# Substitutions in a minibinder against an IS200/IS605 transposase

The starting design is a 71-residue minibinder whose fourth strand pairs with a strand of its target, an IS200/IS605 family transposase from Clostridioides. The binder's sheet and helix also rest against a target helix.

Target sequence: MYKSNGNITYDCKYHIIFCPKYRKPVLVGEVEKMLKEIIPYKADELGAEIIEMEINKDHVHLLISCDPQFGIHKVVKGLKGFSSRVLRENFQHLKSSMPSMWTNSYFVGTVGSVSLEVVKQYVENQQVRSKKK

Starting design: HPQYIDYDPDDDDYTLVDEETVEGEGETYTVKLYENDDGYIKYVVFNEDGEILIVLVDDADDPDFIRVLFQ

All structures here are computed, so read every effect on binding as a prediction, not a measurement. Each mutant is built on and compared with the baseline, the best design so far. Residues belong to the binder unless marked as the target's.

## I54T and V57M

In strand 4, I54 contacts target F107, V114 and V119, while V57 pairs with and lies against target Y106. What do I54T and V57M do together?

Result: Predicted affinity falls. M57 keeps the old contacts, while T54 trades target V114 for a hydrogen bond to target S115. A hydroxyl may suit this nonpolar patch poorly, though either substitution could be responsible.

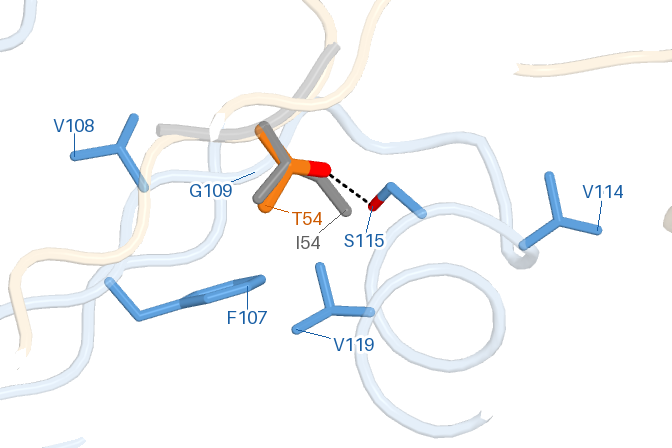
I54T near target F107, V114, S115 and V119, with the old side chain gray, the new orange and target residues blue. Each close-up shows one of several predicted models, with close polar atoms joined by dashes; the text goes by what most predictions agree on, which may be fewer bonds.

## D6E and V57G

Loop residue D6 touches target Q69, and V57 meets target Y106. How does D6E with V57G fare?

Result: The calculation disfavors it. E6 makes a backbone hydrogen bond to target H73. G57 still pairs with target Y106 but has no side chain to pack there, a plausible cost.

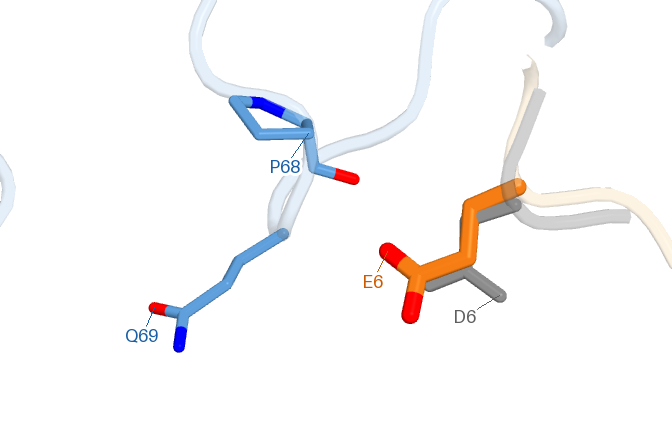
D6E beside target P68 and Q69.

## Q3S and I54F

Loop residue Q3 grazes the target around T110, and I54 meets target F107, V114 and V119. What follows from Q3S with I54F?

Result: The modelled interaction gets weaker. S3 settles against target T110, and F54 exchanges target V114 for L116. The ring may be too bulky, but its effect is not isolated.

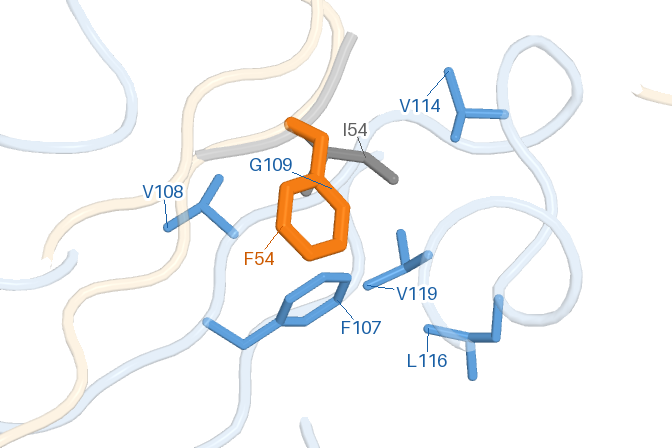
I54F among target F107, V114, L116 and V119.

## V55A and V57A

V55 and V57 pair with the backbone of target V108 and Y106, and V57 also packs against that tyrosine. What happens with V55A and V57A?

Result: Predicted affinity decreases sharply, and no reliable bound structure emerges. Valine favors strands more than alanine does, so the pairing strand may lose its shape.

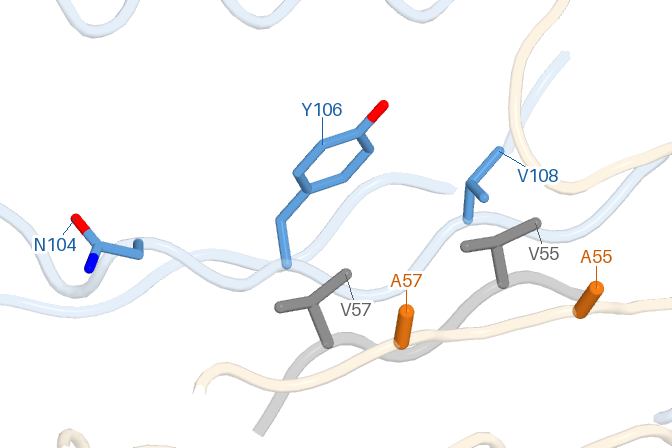
V55A and V57A opposite target N104, Y106 and V108.

## Y7S and V17Q

Loop residue Y7 leans on target H73, while V17 in strand 1 has no consistent target contact. How do Y7S and V17Q affect the design?

Result: The mutant is strongly disfavored by the calculation, and its placement is uncertain. Lost aromatic packing or a disturbed binder sheet could explain this.

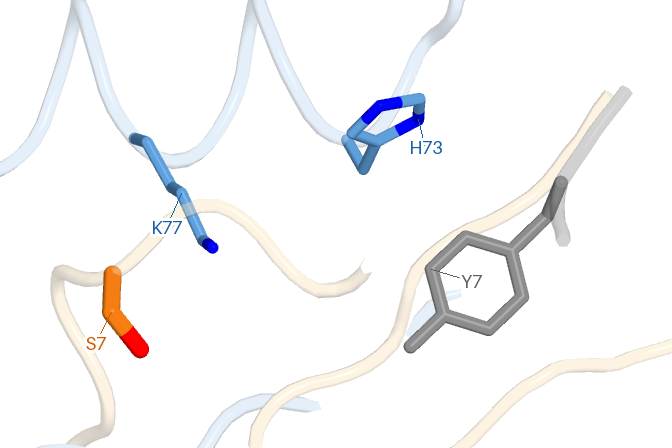
Y7S overlaid on the baseline pose, near target H73 and K77.

## I66L

I66, in the helix, touches target V123. What does shifting its branch point through I66L do?

Result: Predicted affinity rises, and this mutant becomes the baseline. L66 retains target V123, F70 now reaches it too, and V55 gains target H73. Leucine's shape may let the helix settle more snugly.

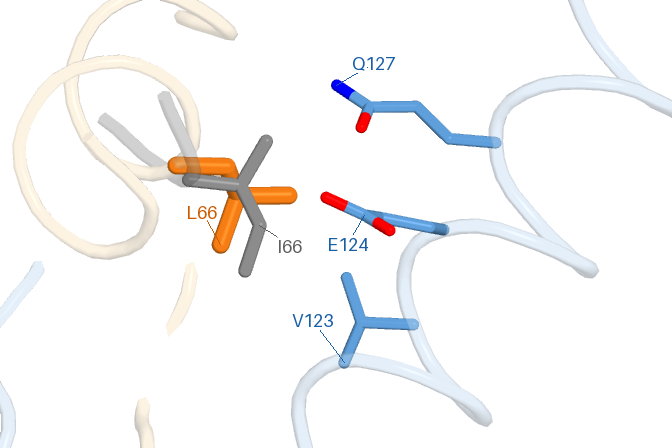
I66L near target V123, E124 and Q127.

## E20R and F70S

E20 in strand 1 rests on target Y122, and F70 in the helix covers target L116, V119, K120 and V123. What comes of E20R with F70S?

Result: Predicted affinity decreases. R20 keeps its contact but brings positive charge near target R129, while S70 only brushes target K120. Repulsion and lost nonpolar packing may both contribute.

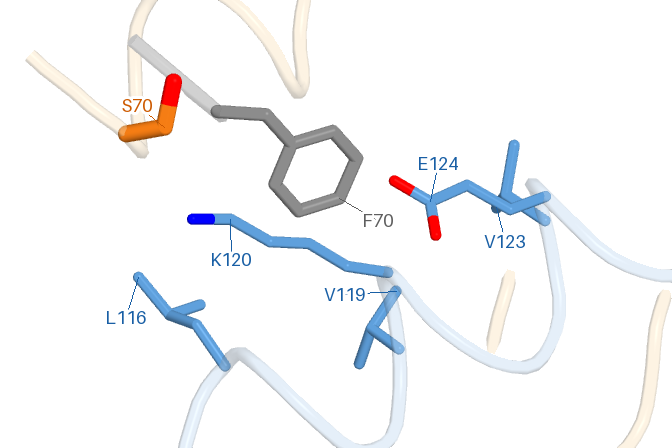
F70S facing target L116, V119, K120 and V123.

## D58N

D58, at the end of strand 4, scarcely reaches target S105. What is the effect of removing its charge with D58N?

Result: The modelled interaction gets much weaker, with no dependable placement of the binder. The marginal contact does not explain this; aspartate may support the binder's own structure.

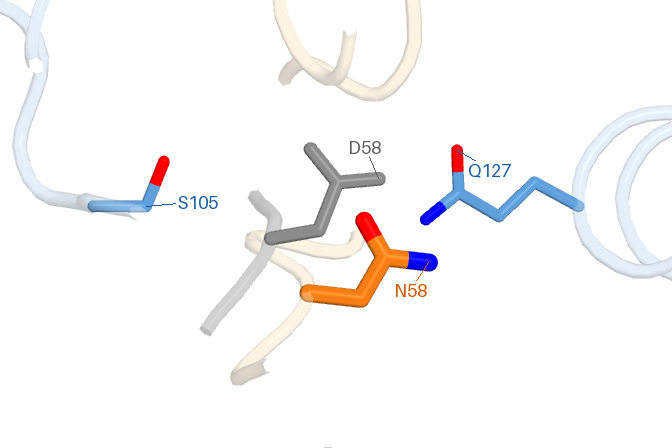
D58N with target S105 and Q127.

## F70Y

F70 nestles among target L116, V119, K120 and V123. How does adding a hydroxyl through F70Y play out?

Result: Predicted affinity falls steeply, and the bound arrangement becomes uncertain. This largely nonpolar site probably lacks room or a hydrogen-bond partner for the hydroxyl.

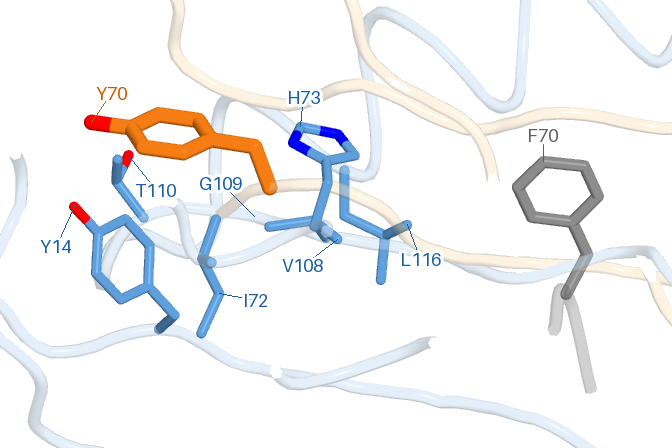
F70Y overlaid on the baseline pose, with target Y14, H73, V108 and L116.

## E20G and R67K

E20 contacts target Y122, while R67 in the helix skims target R23. Where do E20G and R67K leave the design?

Result: The calculation favors the pair, and both join the baseline. G20 largely releases target Y122, which V22 now contacts, and K67 remains peripheral. L66 gains target Q127, while F70 loses target V119. Repacking may help, but neither substitution can be credited alone.

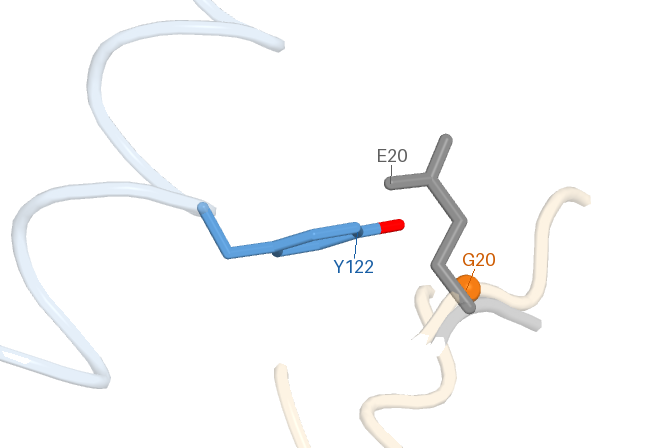
E20G beside target Y122.

## I52Y

Loop residue I52 has only a glancing contact with target T110. What does the larger side chain of I52Y do?

Result: Predicted affinity decreases. Y52 adds no packing, while V55 loses its packing against target H73, and D62 against target K21. The cost may therefore be indirect.

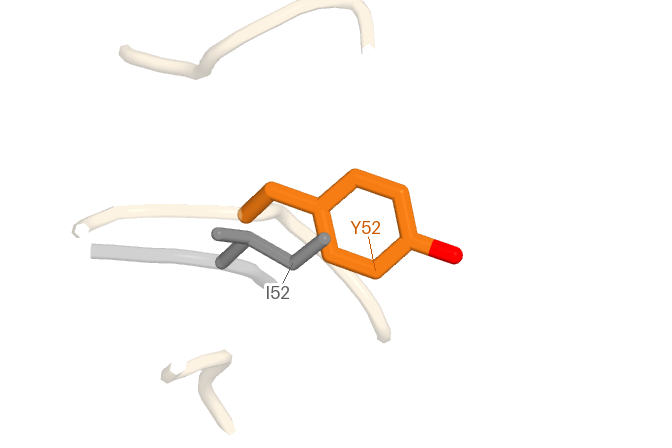
I52Y, with no target residue near enough to draw.

## E25Q and F70L

Loop residue E25 grazes target S115, and F70 now contacts target L116, K120 and V123. How does E25Q with F70L compare?

Result: The modelled interaction gets far weaker. Q25 stays marginal, and L70 retains only target K120. Leucine probably cannot span the site as phenylalanine does, although E25Q may contribute.

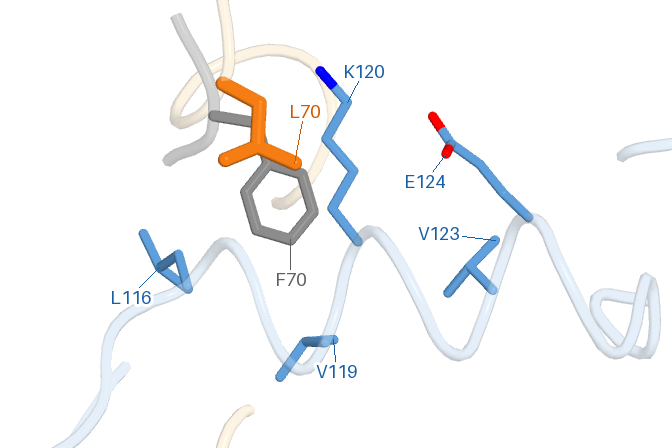
F70L near target L116, K120 and V123.

## Y40D and I54A

Y40 in strand 3 touches and hydrogen-bonds to target N104, and I54 meets target F107, V114 and V119. What happens with Y40D and I54A?

Result: Predicted affinity increases, and both substitutions enter the baseline. D40 hardly reaches target N104, and A54 keeps only target F107. Elsewhere some packing is lost, but Q3 hydrogen-bonds to the backbone of target V111, V22 gains target Q121, and Y29 gains target V118. Smaller side chains may let the sheet reseat, though their separate effects are unknown.

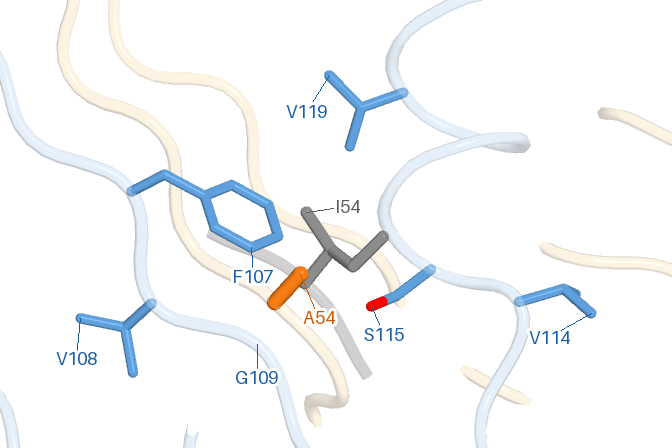
I54A among target F107, V114 and V119.

## D59N and F70E

Loop residue D59 forms a salt bridge with target K21 and hydrogen bonds with target N104 and S105. F70 covers target L116, V119, K120 and V123. What do D59N and F70E bring?

Result: The calculation heavily disfavors this mutant. N59 loses the salt bridge and the hydrogen bond to target N104, and E70 merely skims target K120. Losses at both positions plausibly matter.

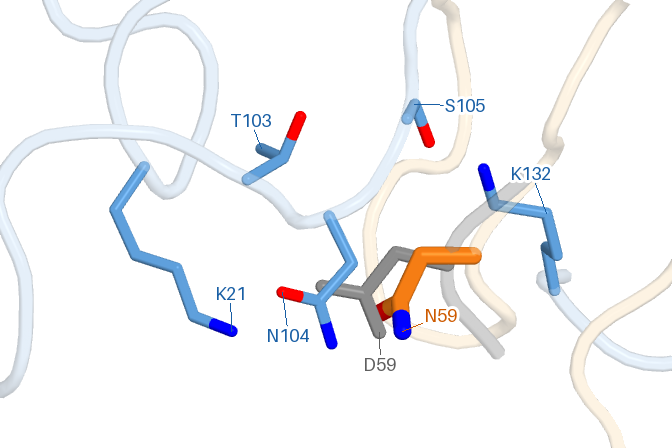
D59N near target K21, T103, N104 and S105.

## D18V and V55M

D18 in strand 1 hydrogen-bonds to target Y122, and V55 pairs with target V108. How do D18V and V55M fare?

Result: Predicted affinity falls. M55 preserves the pairing, but V18 cannot make the side-chain hydrogen bond, and Q3 loses its bond to target V111. Those losses, or methionine's lower strand preference, may be the cause.

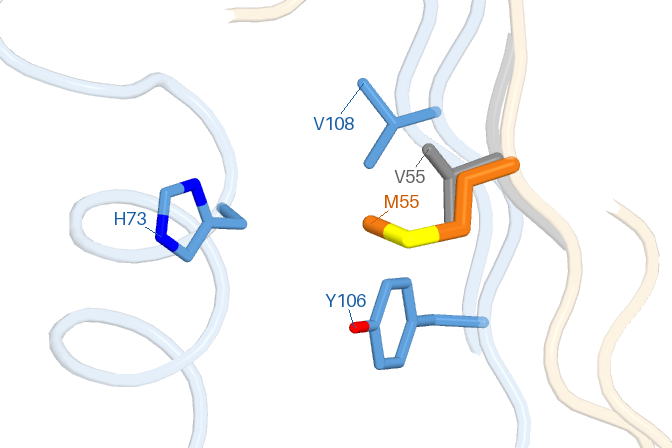
V55M beside target H73, Y106 and V108.

## D40V and F70Y

D40 lightly touches target N104, while F70 sits against target L116, V119, K120 and V123. What does D40V with F70Y give?

Result: Predicted affinity decreases greatly, leaving no trustworthy bound structure. Since F70Y alone behaves similarly, the hydroxyl is the likelier cause.

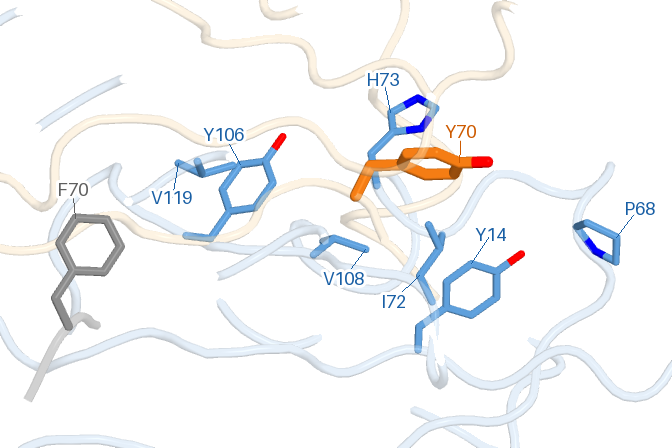
F70Y overlaid on the baseline pose, with target Y14, H73, Y106 and V119.

## The final design and what the target wants

The best design carries E20G, Y40D, I54A, I66L and R67K. The calculation strongly favors it over the start and models its interface with confidence.

Final design: HPQYIDYDPDDDDYTLVDEGTVEGEGETYTVKLYENDDGDIKYVVFNEDGEILAVLVDDADDPDFLKVLFQ

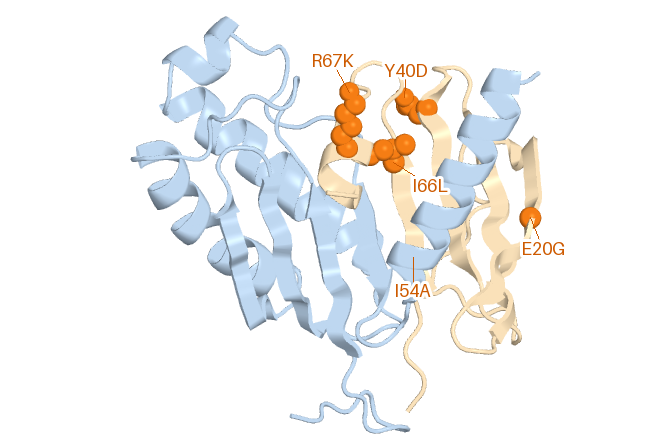
The final complex, with the target pale blue, the binder pale orange and side chains that differ from the start as orange spheres.

The predictions favor a strand that pairs L53, V55 and V57 with target T110, V108 and Y106, with both valines retained. Position 54 appears to prefer a small nonpolar side chain to threonine or phenylalanine, although alanine is seen only alongside Y40D.

In the helix, F65 and L69 cover target I17 and F107, and leucine is favored over isoleucine at 66. Position 70 is predicted to need phenylalanine against the target helix: every mutant carrying serine, leucine, glutamate or tyrosine there is disfavored.

Around this nonpolar core, the predictions favor keeping D18 for target Y122, D59 for target K21, Y7 for target H73, and D58 despite its sparse contact. They also argue against tyrosine at 52 and, less certainly, positive charge at 20 near target R129.